# Side-chain replacements in a nanobody against ribosome-binding factor A

Target, ribosome-binding factor A from Oscillospiraceae: MASTKIERLNEDIKRELISIVSQMKDPRLDCFLTIMRVETAPDLTNAKVHISVLEGDQACEDAIKALKKGQGFIRGELSKRLHIKRSPEFTFVKDEGAAYAQKINEILRNINKNDN

Starting nanobody, numbered sequentially along the chain: QVQLQESGGGLVQAGGSLRLSCAASGSSFTLLFSDWDRQAPGKQRELVATIESSGTTNYADSVKGRFTISRDNAKNTVYLQMNSLKPEDTAVYYCNAVYRFSGKLAARYWGQGTQVTVSS

Co-folded model of the target and the binder:
Amino acid sequence: MASTKIERLNEDIKRELISIVSQMKDPRLDCFLTIMRVETAPDLTNAKVHISVLEGDQACEDAIKALKKGQGFIRGELSKRLHIKRSPEFTFVKDEGAAYAQKINEILRNINKNDN
Amino acid sequence: QVQLQESGGGLVQAGGSLRLSCAASGSSFTLLFSDWDRQAPGKQRELVATIESSGTTNYADSVKGRFTISRDNAKNTVYLQMNSLKPEDTAVYYCNAVYRFSGKLAARYWGQGTQVTVSS
């Protein structure tokens, strides 16, 4: 039953992260950022957040630095929104899958080609 | 605030049909693409079908001609119609989707999976 509780926490964290990150004004977050998954440790003290940034590796590293700098804000907001005493510490990492970035690029190009 | 809910799995005889649904709850998001994956016991998860926001679809060779992925934008639901089912289609089927929320912010979501069992 711990895995079901952790899975629900991961989904709750992802939901709230979308809202929280959208409020952050660091210019390094002005990129096409996808939250791919959240993995919370079994002891609930740490969570790994996998992100993908369309603009490439340098932009992704810059976004990770911004998220890391903003961790206090993120954790404070998360604790309030989820009504928990202590939010896990977040480690933001680059999603290693290159296939996602290629697929998103193609989708965005096709949206621009939709002349009908 | 997206949650995906899968339904439509079950037990079916070989040659039969099932229609899986993946319904997204919530508002203020746009689908970029959605996939159906499956995982049989002891095997790696594999991509079965994908549908993009444009309507473009792609299928694994093993299901081409038998499975059809589609979407109903009004219901925020993606479907997988599975015809001519074979015992080797037995697996847990997972939907996942990537949604765009604001400008340049997106997230990928997964359903919890639905069991499909095809008896001989």

All structures and binding changes here are computed predictions rather than measurements.

## Valine 98 to leucine, arginine 100 to serine, lysine 104 to glutamine

These CDR3 replacements seem, in the model, to hurt binding badly. The variant has no reliable pose, so blame cannot be apportioned. In the starting design, which remains the incumbent, Val98 rests against target Tyr100 and Arg100 only grazes the target. Lys104 forms a salt bridge with target Asp30, which neutral glutamine cannot reproduce.

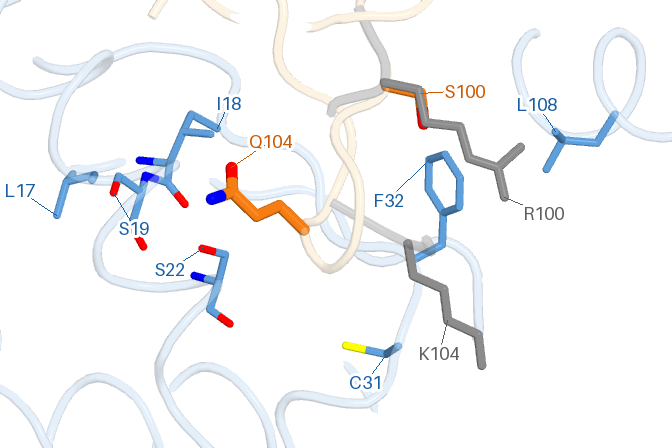
Lysine 104 to glutamine and arginine 100 to serine, overlaid on the earlier pose near target Cys31 and Phe32, with old side chains gray, new ones orange and target residues blue. Only one of the repeated predictions is pictured each time, with dashes for its possible hydrogen bonds; the description keeps to bonds found in a majority of the models.

## Leucine 105 to isoleucine

This variant is predicted to engage the target more strongly than the incumbent, and takes its place. In CDR3, Leu105 touches target Ile18, Val21, Ser22 and Leu33; isoleucine keeps only Ile18 and Val21. Contacts alone do not explain the gain. Possibly the β-branched residue favors the extended backbone with which this loop pairs against the target's strand.

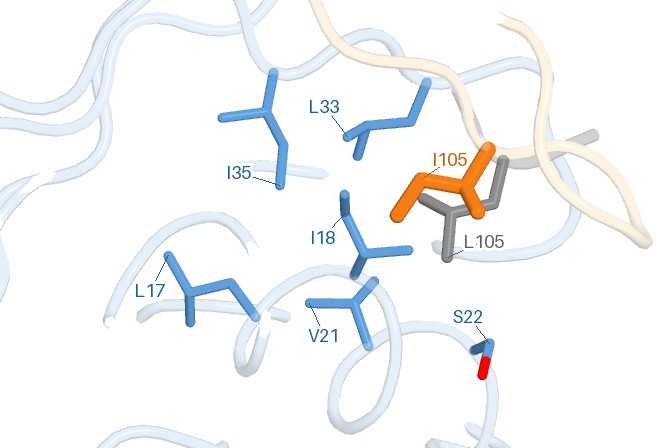
Leucine 105 to isoleucine, beside target Ile18, Val21, Ser22 and Leu33.

## Arginine 100 to tyrosine

Predicted affinity falls sharply. Both side chains lie against target Phe32, but with tyrosine present, binder Lys104 loses its own contact with that ring. A rigid aromatic group may fit this shared space less well than a flexible chain.

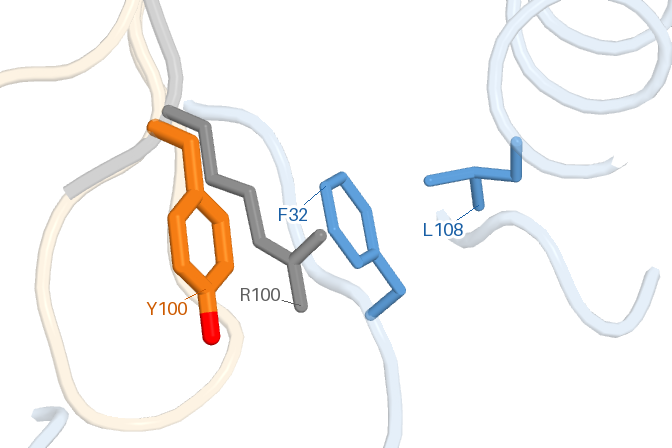
Arginine 100 to tyrosine, near target Phe32 and Leu108.

## Alanine 106 to phenylalanine

The replacement appears to weaken modelled binding. CDR3 residue 106 still touches target Phe32 and Thr34 and keeps its backbone hydrogen bonds to target Leu33 and Ile35. The ring also reaches target Ile104 and Leu108, but binder Arg100 loses Phe32 and binder Ile105 loses Val21. The added bulk probably displaces its neighbors.

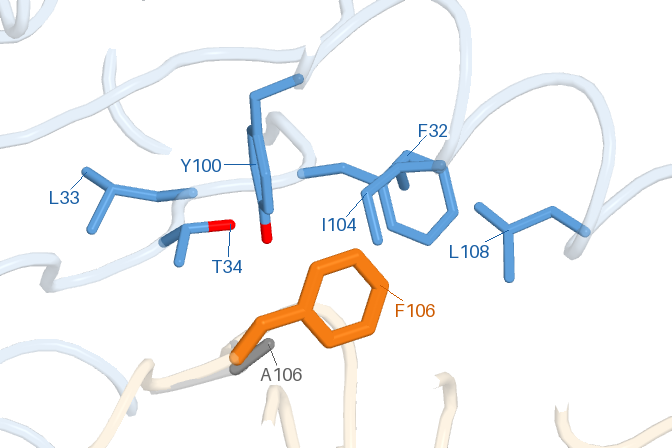
Alanine 106 to phenylalanine, among target Phe32, Thr34, Ile104 and Leu108.

## Valine 98 to isoleucine, isoleucine 105 to asparagine, arginine 108 to methionine

The variant is expected to bind far less strongly than the incumbent. Ile98 gains contact with target Ile104 and Leu108, but polar Asn105 only skims the greasy patch at target Ile18 and Val21. Met108 keeps arginine's backbone bonds while losing its hydrogen bond to target Tyr100. Binder Asp35 and Thr50 also release target Lys103. Any of these losses could contribute.

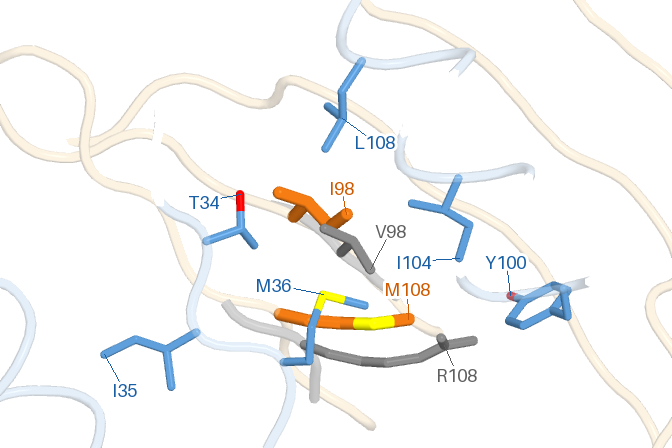
Arginine 108 to methionine and valine 98 to isoleucine, near target Met36, Tyr100, Ile104 and Leu108.

## Phenylalanine 33 to leucine, aspartate 35 to serine, serine 53 to arginine

Computed affinity decreases. In CDR1, Phe33 spans Tyr100, Lys103, Ile104 and Ile107 of the target's C-terminal helix, whereas leucine reaches only the isoleucines. Ser35 gives up the salt bridge to target Lys103, and Arg53 in CDR2 finds no lasting partner. A looser hold on this helix is a plausible cause, though no replacement is isolated.

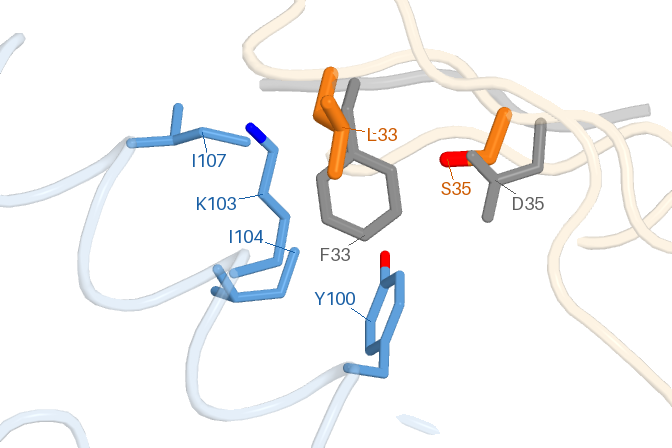
Phenylalanine 33 to leucine and aspartate 35 to serine, facing target Tyr100, Lys103, Ile104 and Ile107.

## Leucine 32 to phenylalanine, aspartate 35 to tyrosine, isoleucine 105 to leucine

Together these seem to hurt predicted binding. In CDR1, the new Phe32 meets target Leu108 and Ile111, which leucine hardly engages. Tyr35 trades the Lys103 salt bridge for contact with target Ile104, and binder Phe33 shifts along the helix, away from target Tyr100 and Lys103. Leu105 regains its original contacts but reverses an earlier improvement, so the loss need not come from CDR1.

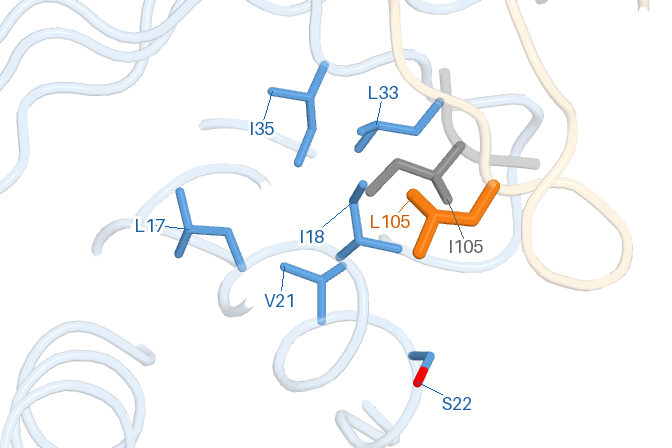
Isoleucine 105 to leucine, beside target Ile18, Val21, Ser22 and Leu33.

## Alanine 107 to glutamate

The model has this variant engaging the target far more weakly than the incumbent, with no dependable pose. Ala107 in CDR3 nestles against target Lys14 and Ile18. Although the lysine offers an opposite charge, there is probably too little room for a longer, charged side chain.

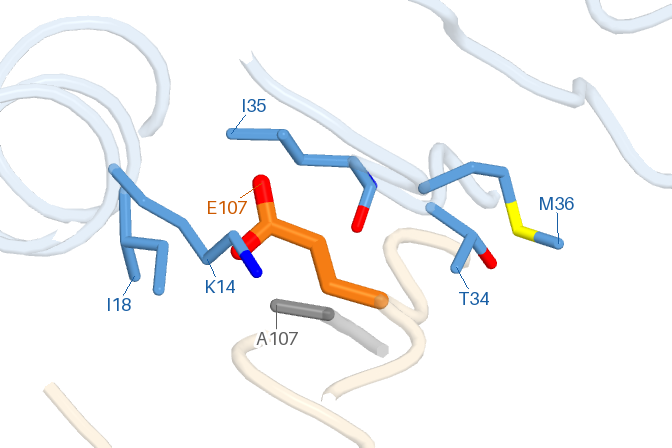
Alanine 107 to glutamate, superimposed on the earlier pose near target Lys14 and Ile18.

## Lysine 104 to isoleucine

Predicted affinity drops steeply, and the model cannot place the binder with confidence. Lysine's charged tip pairs with target Asp30, its hydrocarbon stem lies along target Cys31 and Phe32, and its backbone bonds to target Leu33. Isoleucine offers hydrocarbon but neither the reach nor the charge, which likely explains the loss.

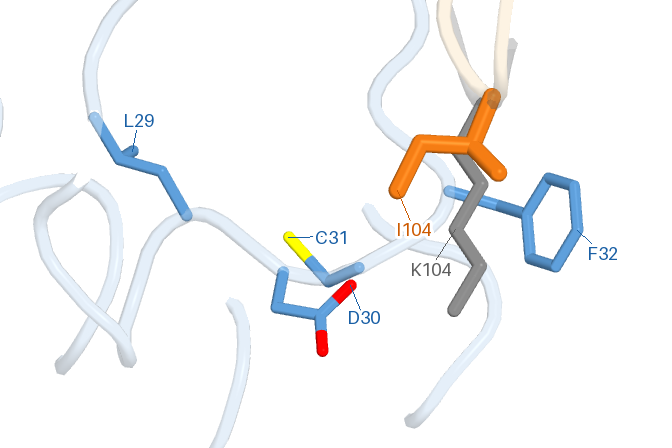
Lysine 104 to isoleucine, near target Asp30, Cys31 and Phe32.

## Lysine 104 to tyrosine

This replacement looks very damaging to modelled binding. Tyrosine preserves the contacts with target Cys31 and Phe32 and the backbone bond to target Leu33, but the Asp30 salt bridge disappears, as does binder Thr50's hydrogen bond to target Lys103. With the local packing intact, the missing positive charge is the leading suspect.

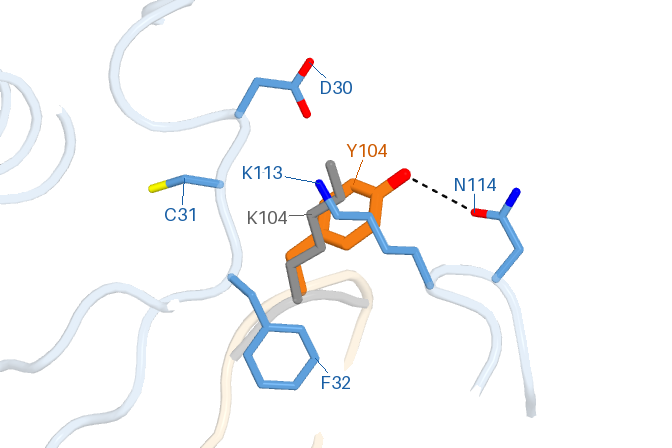
Lysine 104 to tyrosine, near target Asp30, Cys31 and Phe32.

## Serine 53 to glycine

The variant is predicted to bind about as strongly as the incumbent, which stays. Ser53 only brushes target Ile107 and Ile111, and glycine makes no persistent contact, so there is apparently little to lose.

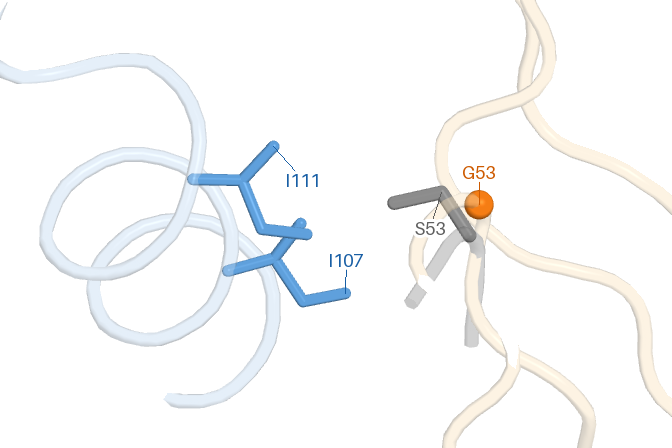
Serine 53 to glycine, near target Ile107 and Ile111.

## Phenylalanine 101 to proline

Expected affinity declines greatly, and no trustworthy pose emerges. Phe101 in CDR3 covers target Ile18. Proline removes that ring and also restricts the backbone, so lost packing and a distorted loop are both possible causes.

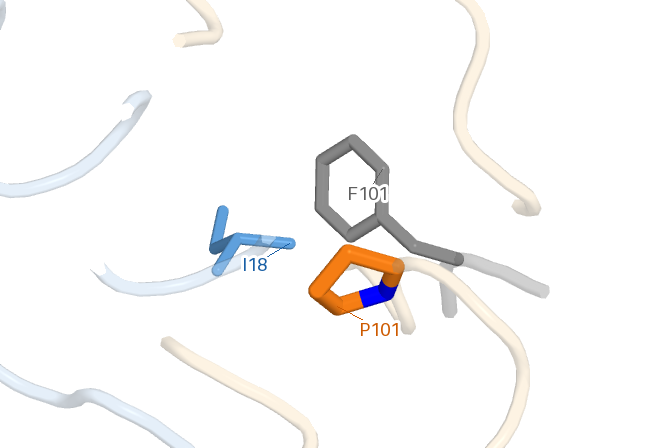
Phenylalanine 101 to proline, overlaid on the earlier pose beside target Ile18.

## Phenylalanine 33 to leucine, valine 98 to arginine, lysine 104 to histidine

The combination seems to cost a great deal of predicted binding, and its pose is uncertain. It shrinks the residue lying on the target's C-terminal helix, puts a long charged chain where valine skirts target Thr34 and Ile104, and offers Asp30 a mostly neutral histidine. The result matches the other replacements of Lys104, though it cannot be assigned to that position.

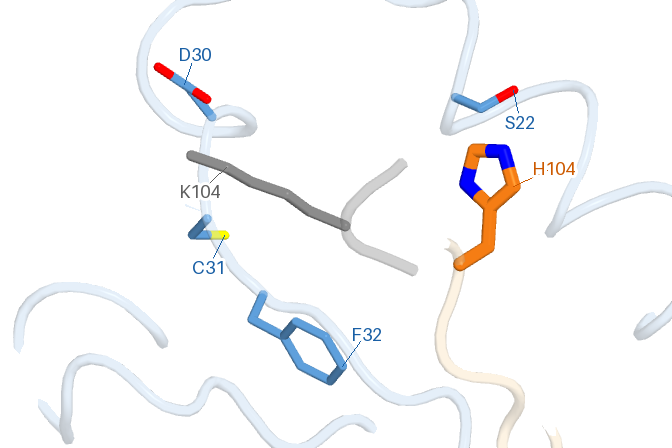
Lysine 104 to histidine, superimposed on the earlier pose near target Asp30, Cys31 and Phe32.

## Isoleucine 105 to phenylalanine

The computed hold on the target is much weaker than the incumbent's. Phenylalanine retains target Ile18 and Val21 and adds target Leu33, so the contacts do not account for the drop. As leucine also reaches further than isoleucine yet fares worse, the site seems to favor compact shape over coverage.

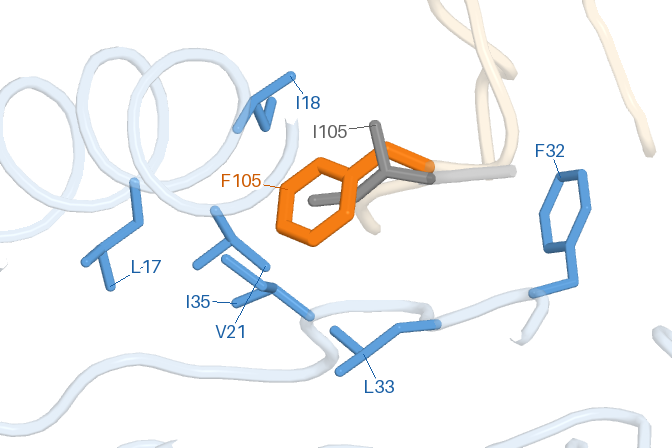
Isoleucine 105 to phenylalanine, among target Ile18, Val21 and Leu33.

## Phenylalanine 33 to leucine, serine 53 to aspartate, arginine 100 to serine

Modelled affinity goes down. This time Leu33 keeps target Tyr100 and Lys103 but loses Ile104 and Ile107, again covering only part of phenylalanine's footprint. Asp53 has no stable partner, Ser100 scarcely reaches target Phe32, and binder Asp35 and Thr50 lose their bonds to target Lys103. The individual costs cannot be separated.

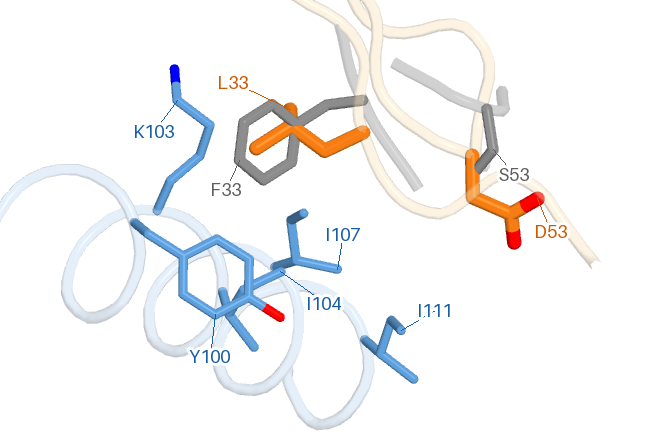
Phenylalanine 33 to leucine and serine 53 to aspartate, along target Tyr100, Lys103, Ile104, Ile107 and Ile111.

## Threonine 50 to leucine, arginine 100 to glutamine, arginine 108 to tyrosine

This set appears to help predicted binding and becomes the incumbent. In CDR2, Leu50 exchanges a hydrogen bond to target Lys103 for hydrophobic contact with target Ile107. Gln100 still lies against target Phe32. Tyr108 loses arginine's hydrogen bond to target Tyr100 but keeps the packing against it and Met36, along with the backbone bonds to target Lys14 and Ile35. Binder Val98 and Trp110 gain contact with target Ile104 and Arg37, respectively. Better nonpolar packing may be responsible, but the credit belongs to the set.

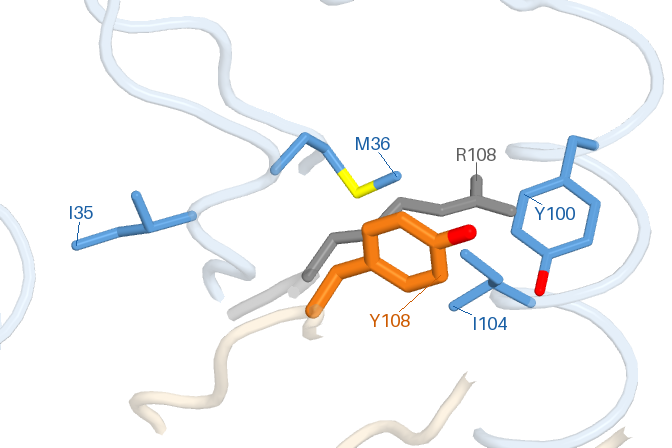
Arginine 108 to tyrosine, near target Ile35, Met36 and Tyr100.

## Phenylalanine 33 to tyrosine

The variant is expected to engage the target about as well as the incumbent, and is not kept. Phenylalanine now touches target Ile104 and Ile107, while tyrosine touches only Ile107. The ring is preserved, and the hydroxyl brings no evident benefit.

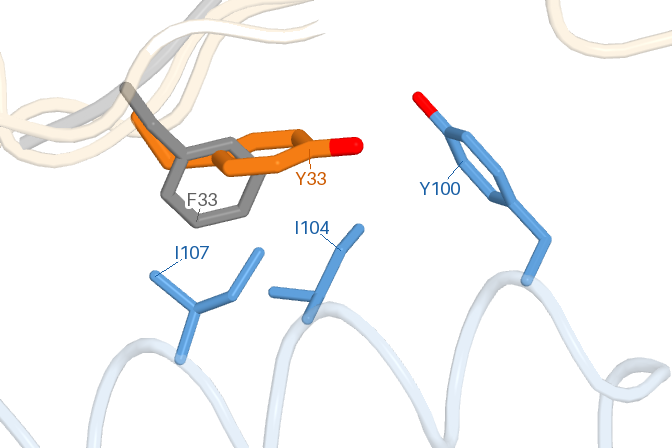
Phenylalanine 33 to tyrosine, facing target Tyr100, Ile104 and Ile107.

## Phenylalanine 29 to glycine

Predicted affinity is essentially maintained, and the incumbent stands. Neither residue makes sustained contact with the target from this CDR1 position, which probably explains why so large a deletion matters so little.

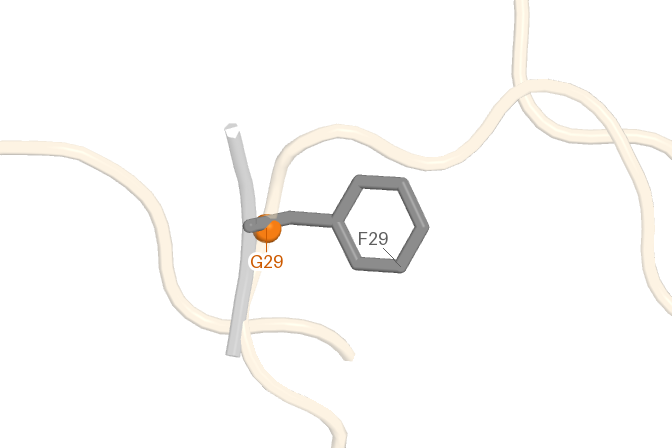
Phenylalanine 29 to glycine, with no target residue close enough to be drawn.

## Leucine 32 to phenylalanine

On its own, this replacement seems to strengthen modelled binding, and it is kept. Leucine touches target Phe32 and Leu108; the new ring retains Phe32 and reaches target Leu54 instead, plausibly fitting this hydrophobic surface better. Binder Gln1 gains a hydrogen bond to target Asp12, and binder Asp35 and Leu47 close against target Lys103, while some contacts with target Ile104 and Arg37 lapse. The same replacement appeared earlier in a losing combination, whose other changes or different background may have masked its value.

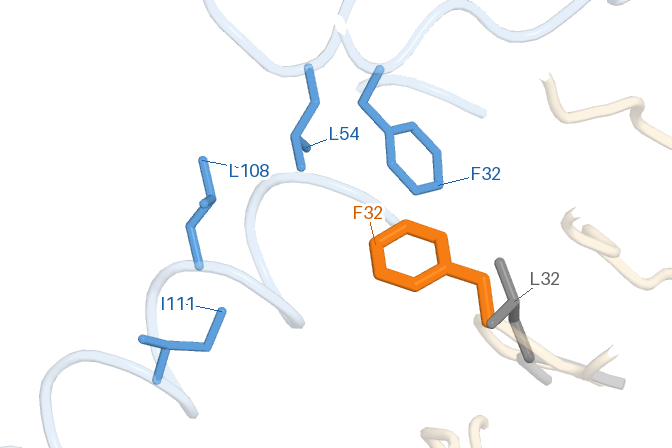
Leucine 32 to phenylalanine, among target Phe32, Leu54, Leu108 and Ile111.

## The resulting design and what the target wants

The best design carries Phe32, Leu50, Gln100, Ile105 and Tyr108. It is predicted to bind far better than the starting nanobody, through a confidently modelled interface.

Final sequence: QVQLQESGGGLVQAGGSLRLSCAASGSSFTLFFSDWDRQAPGKQRELVALIESSGTTNYADSVKGRFTISRDNAKNTVYLQMNSLKPEDTAVYYCNAVYQFSGKIAAYYWGQGTQVTVSS

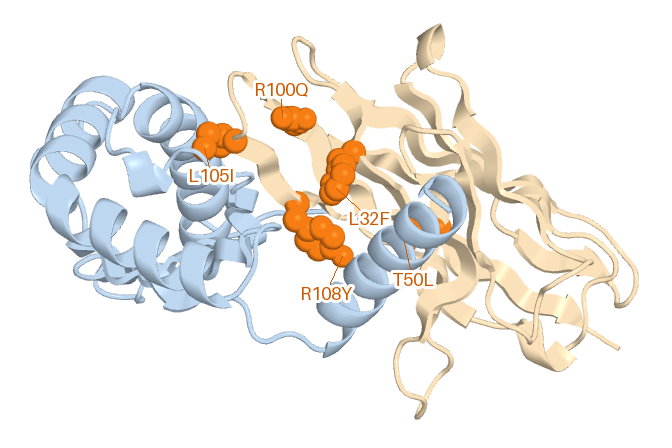
The whole final complex, with the target pale blue, the binder pale orange and side chains that differ from the start as orange spheres.

The predictions favor a CDR3 whose backbone, at positions 104, 106 and 108, pairs with the target's strand at Leu33 and Ile35. Along this stretch they prefer lysine at 104 for target Asp30, compact isoleucine at 105 for target Ile18 and Val21, and small alanines at 106 and 107. Binder Phe101 helps cover Ile18. Flexible glutamine at 100 and aromatic tyrosine at 108 suit the site, though they are supported only in combination with Leu50.

Elsewhere, the model favors phenylalanine at binder position 32 against target Phe32 and Leu54. On the target's C-terminal helix, the best design places an aromatic ring from position 33 and a leucine from position 50 against Ile107, while binder Asp35 and Asp37 pair with Lys103. Binder positions 29 and 53 appear to contribute little.

The changes to avoid, by these predictions, are removing the charge at binder position 104, introducing a ring at 100, 105 or 106, and placing glutamate at 107 or proline at 101. Added contacts seem worthwhile only when they leave the close fit of CDR3 undisturbed.